# Interface variants of a minibinder against an Hpt protein

The target is an Hpt (histidine phosphotransfer) protein from Alphaproteobacteria, or possibly one domain of it. The site is a largely helical surface with a short loop at one edge.

Target sequence: MMSKIIDLDHLNAMTGGDVELAREVLGIFKHQSDIWGRLLDVNAPCEQWADAAHSIKGSARSIGAMELGEACHAAEIRGREGNVSAAEAGVLISAIKDKMTEATEALAKVEHQLSMSESFKAS

Starting sequence of the 67-residue binder: DILIDALLDFAAANQRKAREARAAGDRRGYRGYRRWYNRIVRVLRKMLRNRPDPRLQARFDRILAAS

Computed backbone of the complex, before any changes:
Amino acid sequence: MMSKIIDLDHLNAMTGGDVELAREVLGIFKHQSDIWGRLLDVNAPCEQWADAAHSIKGSARSIGAMELGEACHAAEIRGREGNVSAAEAGVLISAIKDKMTEATEALAKVEHQLSMSESFKAS
Amino acid sequence: DILIDALLDFAAANQRKAREARAAGDRRGYRGYRRWYNRIVRVLRKMLRNRPDPRLQARFDRILAAS
Repeated sequence: MMSKIIDLDHLNAMTGGDVELAREVLGIFKHQSDIWGRLLDVNAPCEQWADAAHSIKGSARSIGAMELGEACHAAEIRGREGNVSAAEAGVLISAIKDKMTEATEALAKVEHQLSMSESFKAS
Repeated sequence: DILIDALLDFAAANQRKAREARAAGDRRGYRGYRRWYNRIVRVLRKMLRNRPDPRLQARFDRILAAS
């Protein structure tokens, strides 16, 4: 099933059609993603990166980045179990980071579409 | 509203990181997190004006009071 990374209709509804506000929201998500990326450290205790995954999961779902949310959920569950090898932690964290890259690229596309779209404002 | 909930979480997180940076003497970190906190607060004011919600407004007000 092809992933729906960003839901433009949802963003439009939440911002009342304000293009500048929508752009600011997307910029905040990009910033927060950078912070979380730094917290996803394979060398940290597994509860630390599990906590980071939990936080990313909630935010991913808020913007419709469902595959990112799924990768975060898997890492959170496994990290809570404990006894995670560095190799397994690396696989879990890499999966999250791959989906974060996809979401960031999708955010850039939506931001470009907002700069070009007059219809978003009319909503 | 799940989006406003996320932005409230982000505001709180940047507020906490700014406090940590200040305690550590990290002036660059402090300025960065404070700038993002202020930006998120500005966005939240606009969104809550567009879509009023007493529960989310109360949570927002508590974050502001902790600054």

The binder meets the site with two helices. Leu7 and Phe10 of the first, and Trp36, Ile40 and Val43 of the second, surround target Ile28, while several other residues gather around target Met14. All structures and binding outcomes here are computed predictions, not measurements. Each variant is made from and compared with the template, the best design so far, and edits carry forward only where stated.

Variant 1. If Met47Ile and Arg51Val are made, predicted binding is comparable to the template's. Both positions, in the second helix and the following loop, still touch target Met14, and Ile47 adds target Leu21. Branched aliphatic side chains appear acceptable on this nonpolar patch.

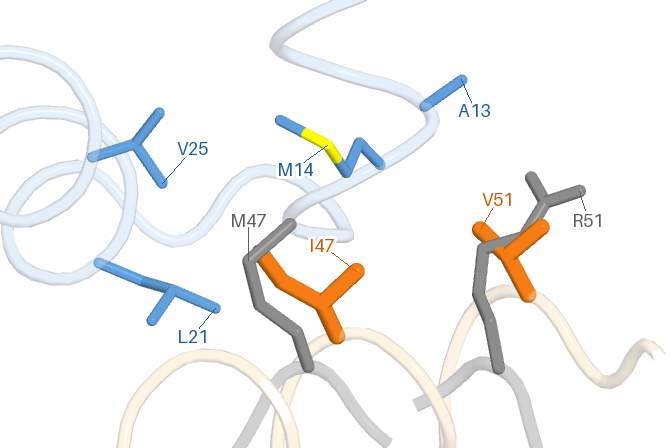
Met47Ile and Arg51Val near target Met14 and Leu21, with old side chains gray, new ones orange and target residues blue. Dashes in these pictures mark polar contacts in a single prediction; the description keeps to bonds found in a majority of the models.

Variant 2. Asn14Trp with Val43Lys seems to hurt predicted binding greatly. In the template, Asn14 hydrogen-bonds to target His31 and Gln32, and Val43 rests against target Leu21, Glu24 and Ile28. The variant cannot be placed reliably, so lost hydrogen bonds and a poorly accommodated charge are only possible causes.

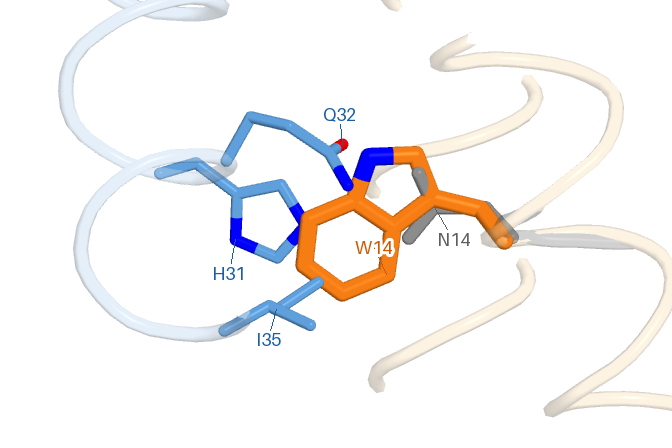
Asn14Trp laid onto the template's pose, beside target His31, Gln32 and Ile35.

Variant 3. With Asp1Met and Met47Glu in place, the binder is expected to bind far worse. Both original residues touch target Met14, and no dependable binding geometry emerges without them. A carboxylate at position 47 may suit its nonpolar surroundings poorly.

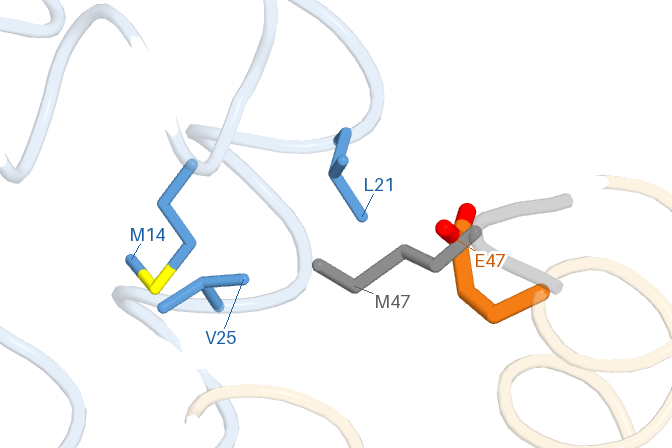
Met47Glu with target Met14, Leu21 and Val25.

Variant 4. Leu3Ser and Leu7Pro give a poorer predicted binder than the template. Leu3 lies against target Met14 and Phe29, whereas Ser3 only grazes the target, and Pro7 gives up the contact with target Ile28. Both edits remove hydrophobic surface, and proline may also distort the first helix.

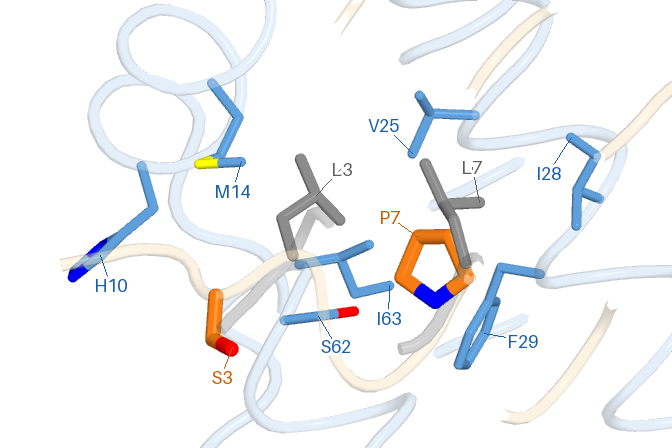
Leu3Ser and Leu7Pro near target Met14, Ile28, Phe29 and Ser62.

Variant 5. If Phe10Asp and Trp36Gln are made, modelled binding stays about the same. Phe10 spans target Ile28, Phe29, Gln32, Trp36 and Ser59, while Asp10 keeps Gln32 and hydrogen-bonds to Ser59. Gln36 replaces a ring lying across target Gly27, Ile28 and His31, and hydrogen-bonds to target Gln32 and the Ile28 backbone. These polar contacts may offset the lost aromatic packing.

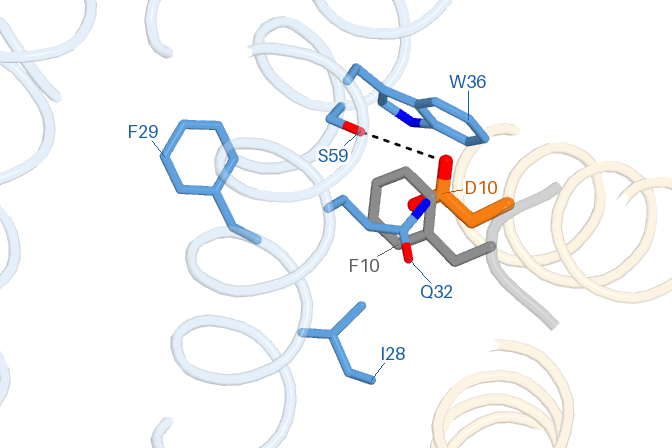
Phe10Asp among target Ile28, Phe29, Gln32, Trp36 and Ser59.

Variant 6. Phe10Asp with Lys17Leu seems to help predicted binding. Here Asp10 touches target Ile28 and hydrogen-bonds to target Gln32. Further along the first helix, Leu17 meets target Ile35, where lysine had no lasting contact. This hydrophobic pairing may explain the gain, although the design also differs from variant 5 in keeping binder Trp36. Both edits enter the template.

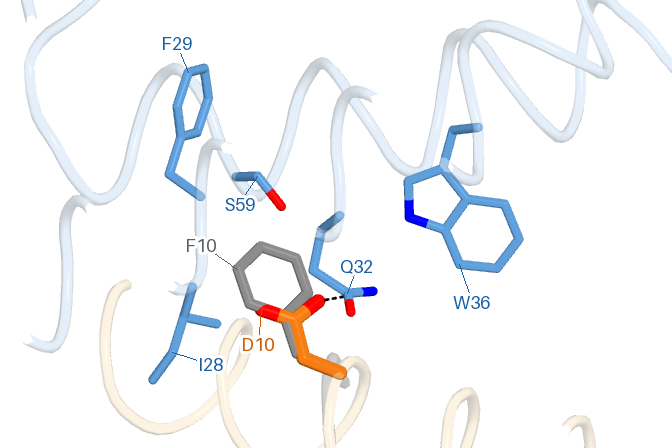
Phe10Asp shown with target Ile28, Gln32 and Ser59.

Variant 7. With Asp9Arg and Asn50Met in place, the binder is expected to bind better. Neither position holds a stable contact in the template. Arg9 now reaches target Ser55 and Met50 lies against target Thr15, so the longer side chains plausibly extend the interface from both helices. Both edits carry forward.

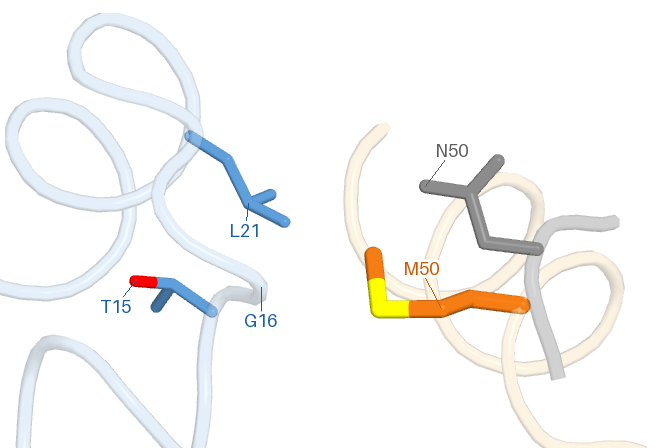
Asn50Met beside target Thr15, Gly16 and Leu21.

Variant 8. Asp1Glu and Met47Tyr give a far poorer predicted binder. Position 1 stays marginal to the interface. Tyr47 keeps the contact with target Leu21 and hydrogen-bonds to the backbone of target Met14, but binder Arg51 loses both its hydrogen bond and its packing there. The bulky ring may displace the arginine.

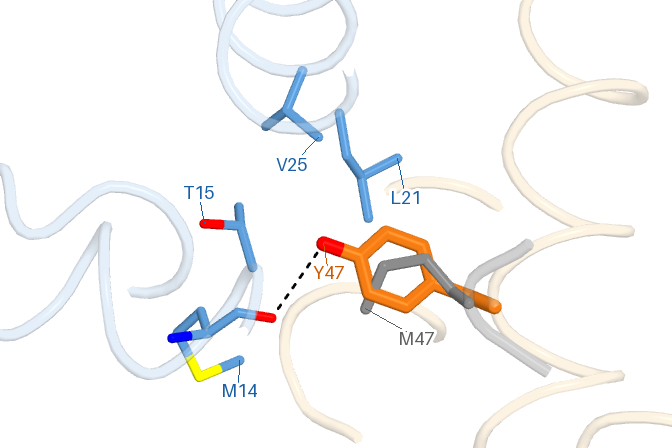
Met47Tyr near target Met14, Thr15 and Leu21.

Variant 9. If Leu17Tyr and Trp36Thr are made, binding is predicted to be poorer. Tyr17 keeps target Ile35 and adds target Leu39. Thr36 hydrogen-bonds to target His31 but no longer covers target Gly27 and Ile28, and binder Asn14 loses its bond to that histidine. Threonine is probably too small to replace the indole.

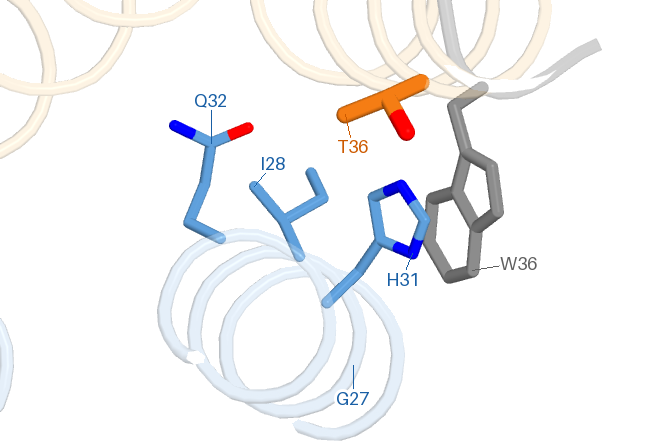
Trp36Thr opposite target Gly27, Ile28 and His31.

Variant 10. Asp1Asn with Ile40Leu seems to hurt predicted binding. Asn1 still only brushes target Met14, and Leu40 still meets target Ile28, so these contacts do not explain the result. Elsewhere, binder Val43 leaves target Leu21 and binder Arg51 moves from target Met14 to the target Ala13 backbone, suggesting a shift in fit.

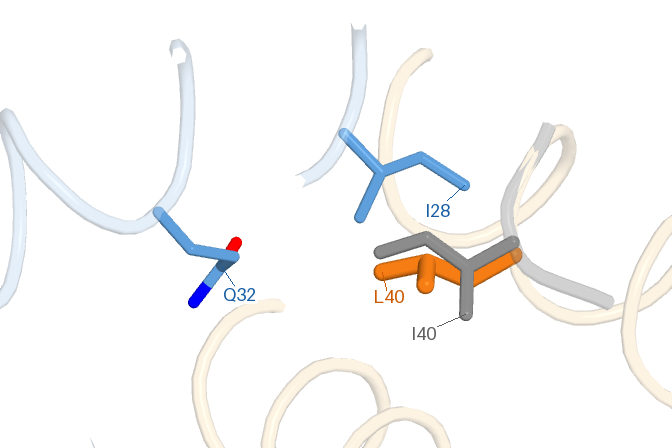
Ile40Leu with target Ile28 and Gln32.

Variant 11. With Trp36Gln and Lys46Arg in place, the binder is expected to bind worse. Arg46 preserves the lysine's salt bridge to target Asp18. Gln36 forms the same hydrogen bonds as in variant 5, but Leu17 loses target Ile35 and Asn14 its bond to target His31. Glutamine may cost more here because the earlier template had no Leu17 contact to lose.

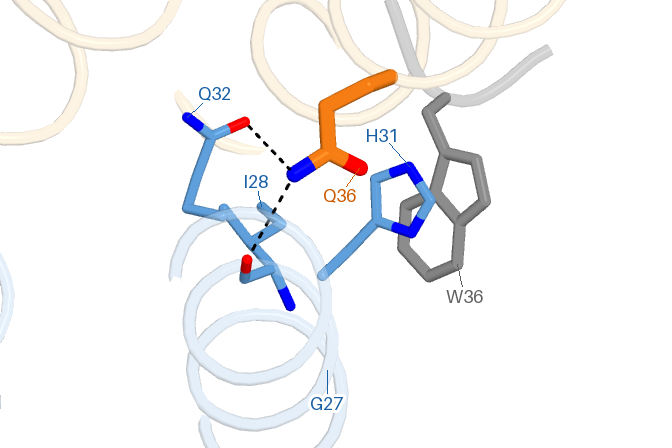
Trp36Gln beside target Ile28, His31 and Gln32.

Variant 12. Ile2Trp and Lys46Val make a poorer predicted binder than the template. Ile2 touches target Arg61 and Ser62, but Trp2 retains only Arg61. Val46 stays against target Leu21 yet cannot form the salt bridge with target Asp18. Either loss could account for the decline.

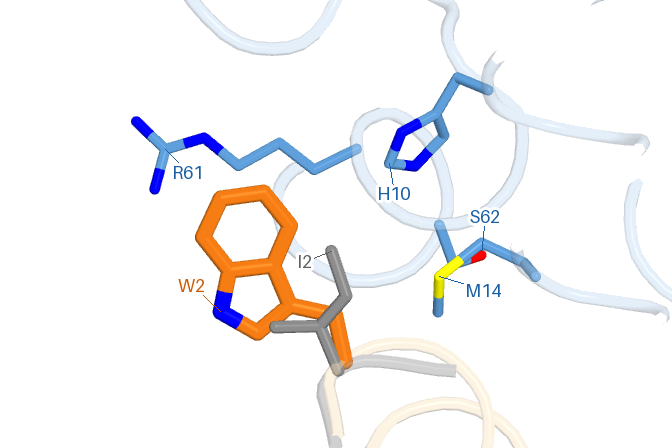
Ile2Trp near target Arg61 and Ser62.

Variant 13. If Asp1Trp and Ile40Trp are made, predicted binding is far poorer, and the modelled complex is too uncertain to assign contacts. In the template, Asp1 is peripheral while Ile40 sits directly on target Ile28, so crowding at position 40 is the more plausible cause.

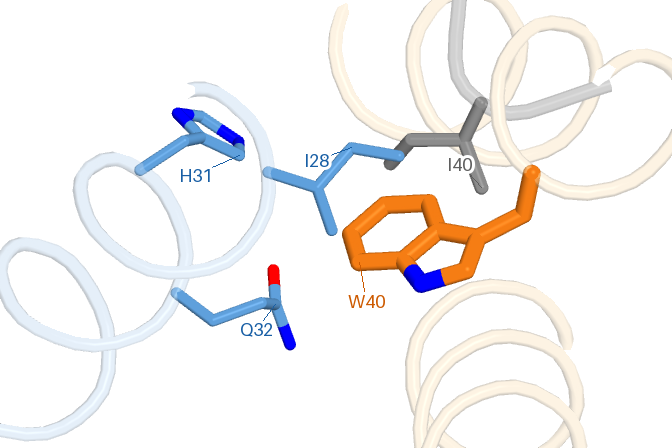
Ile40Trp with target Ile28, His31 and Gln32.

Variant 14. Val43Ala with Met47Val seems to help predicted binding. Ala43 only skims target Leu21 and Ile28, where valine made fuller contact, and Val47 retains target Leu21. No new contact explains the gain, though smaller side chains may let the second helix settle more comfortably. Both edits enter the template.

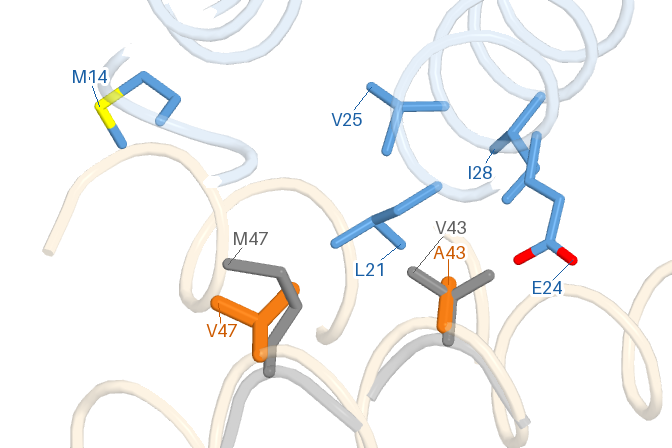
Val43Ala and Met47Val facing target Leu21, Glu24, Val25 and Ile28.

Variant 15. With Arg39Val and Arg51Tyr in place, the binder is expected to bind worse. Val39 makes fuller contact with target Ile28 than arginine does. Tyr51 hydrogen-bonds to the target Ala13 backbone but abandons target Met14, and binder Lys46 switches from target Asp18 to Glu24. These rearrangements may outweigh the added packing.

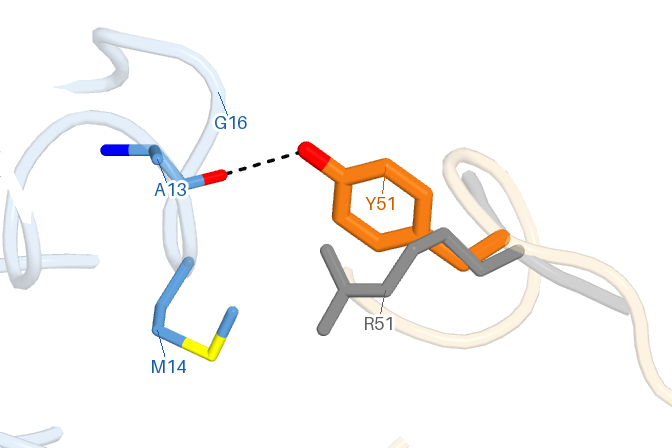
Arg51Tyr beside target Ala13, Met14 and Gly16.

Variant 16. Arg9Tyr and Met50Arg give a poorer predicted binder. Tyr9 adds contact with target Trp36 and a hydrogen bond to target Ser55. Arg50 leaves target Thr15 to pair with target Asp18, while binder Lys46 loses that partner. The new salt bridge may therefore merely replace an existing one at the cost of packing.

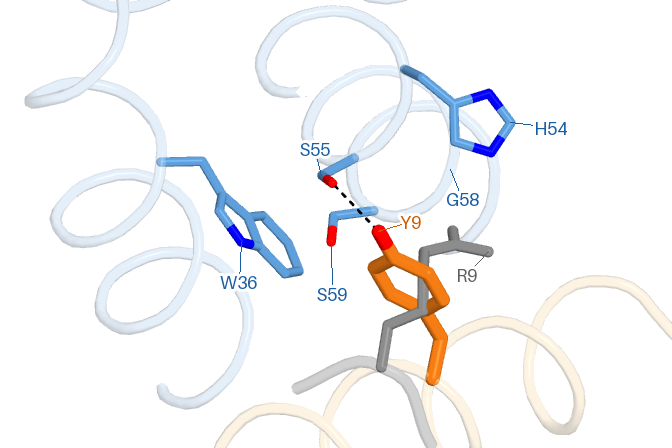
Arg9Tyr near target Trp36, His54 and Ser55.

Variant 17. If Ala6Phe and Arg9Glu are made, binding is predicted to be poorer. Ala6 hardly reaches the target, whereas Phe6 contacts target Ile28, Phe29, Gln32, Ser59 and Ser62. Glu9 touches target Trp36 and hydrogen-bonds to target Ser55, but binder Trp36 loses its bond to target His31. The added bulk or the reversed charge may be responsible, and the contacts do not settle which.

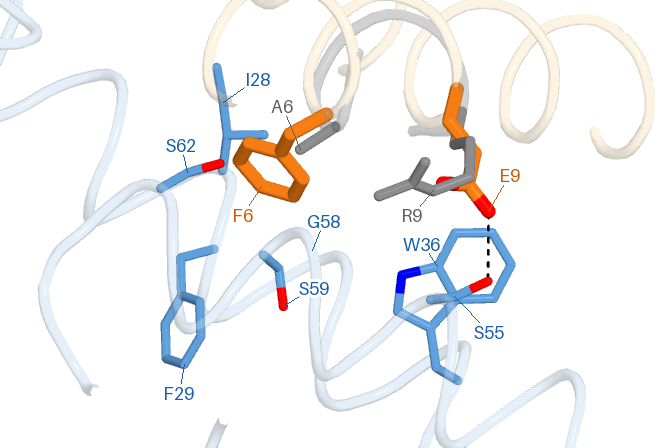
Ala6Phe and Arg9Glu among target Phe29, Trp36, Ser55 and Ser59.

The best design overall is variant 14, which is predicted to bind far better than the start. It carries Asp9Arg, Phe10Asp, Lys17Leu, Val43Ala, Met47Val and Asn50Met.

Final sequence: DILIDALLRDAAANQRLAREARAAGDRRGYRGYRRWYNRIVRALRKVLRMRPDPRLQARFDRILAAS

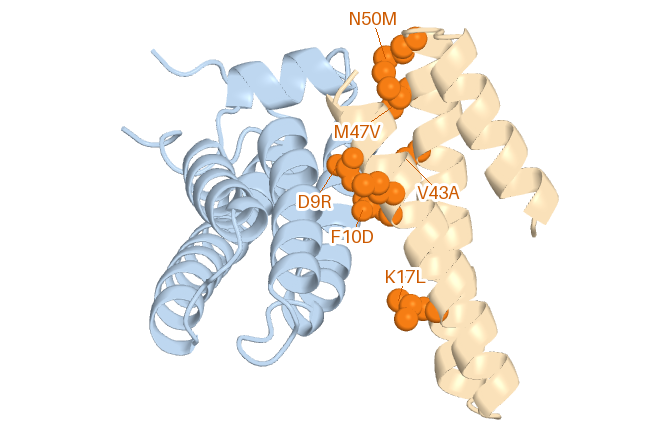
The final complex, with the target pale blue, the binder pale orange and side chains that differ from the start as orange spheres.

The predictions favor a hydrophobic center around target Ile28, supplied by binder Leu7, Ile40 and the large ring of Trp36. Beside it sit polar residues, Asp10 against target Gln32 and Asn14 hydrogen-bonded to target His31 and Gln32. Aliphatic side chains at binder positions 2, 3 and 17, with the long Arg9 and Met50, extend the interface. Near target Leu21, the favored combination is small nonpolar residues at binder positions 43 and 47. Two basic residues hold the loop edge of the site, Lys46 at target Asp18 and Arg51 at the backbone of target Met14.

The predictions disfavor variants with aromatic bulk at binder positions 6, 40 or 47, charge at 43 or 47, proline in the first helix, or disrupted Lys46 and Arg51 contacts. Because the edits come in pairs, these preferences remain inferences. In particular, every unfavorable variant at position 40 or 47 also replaces binder Asp1. Overall, the predictions favor side chains that fit while preserving neighboring interactions over those that simply touch more of the target.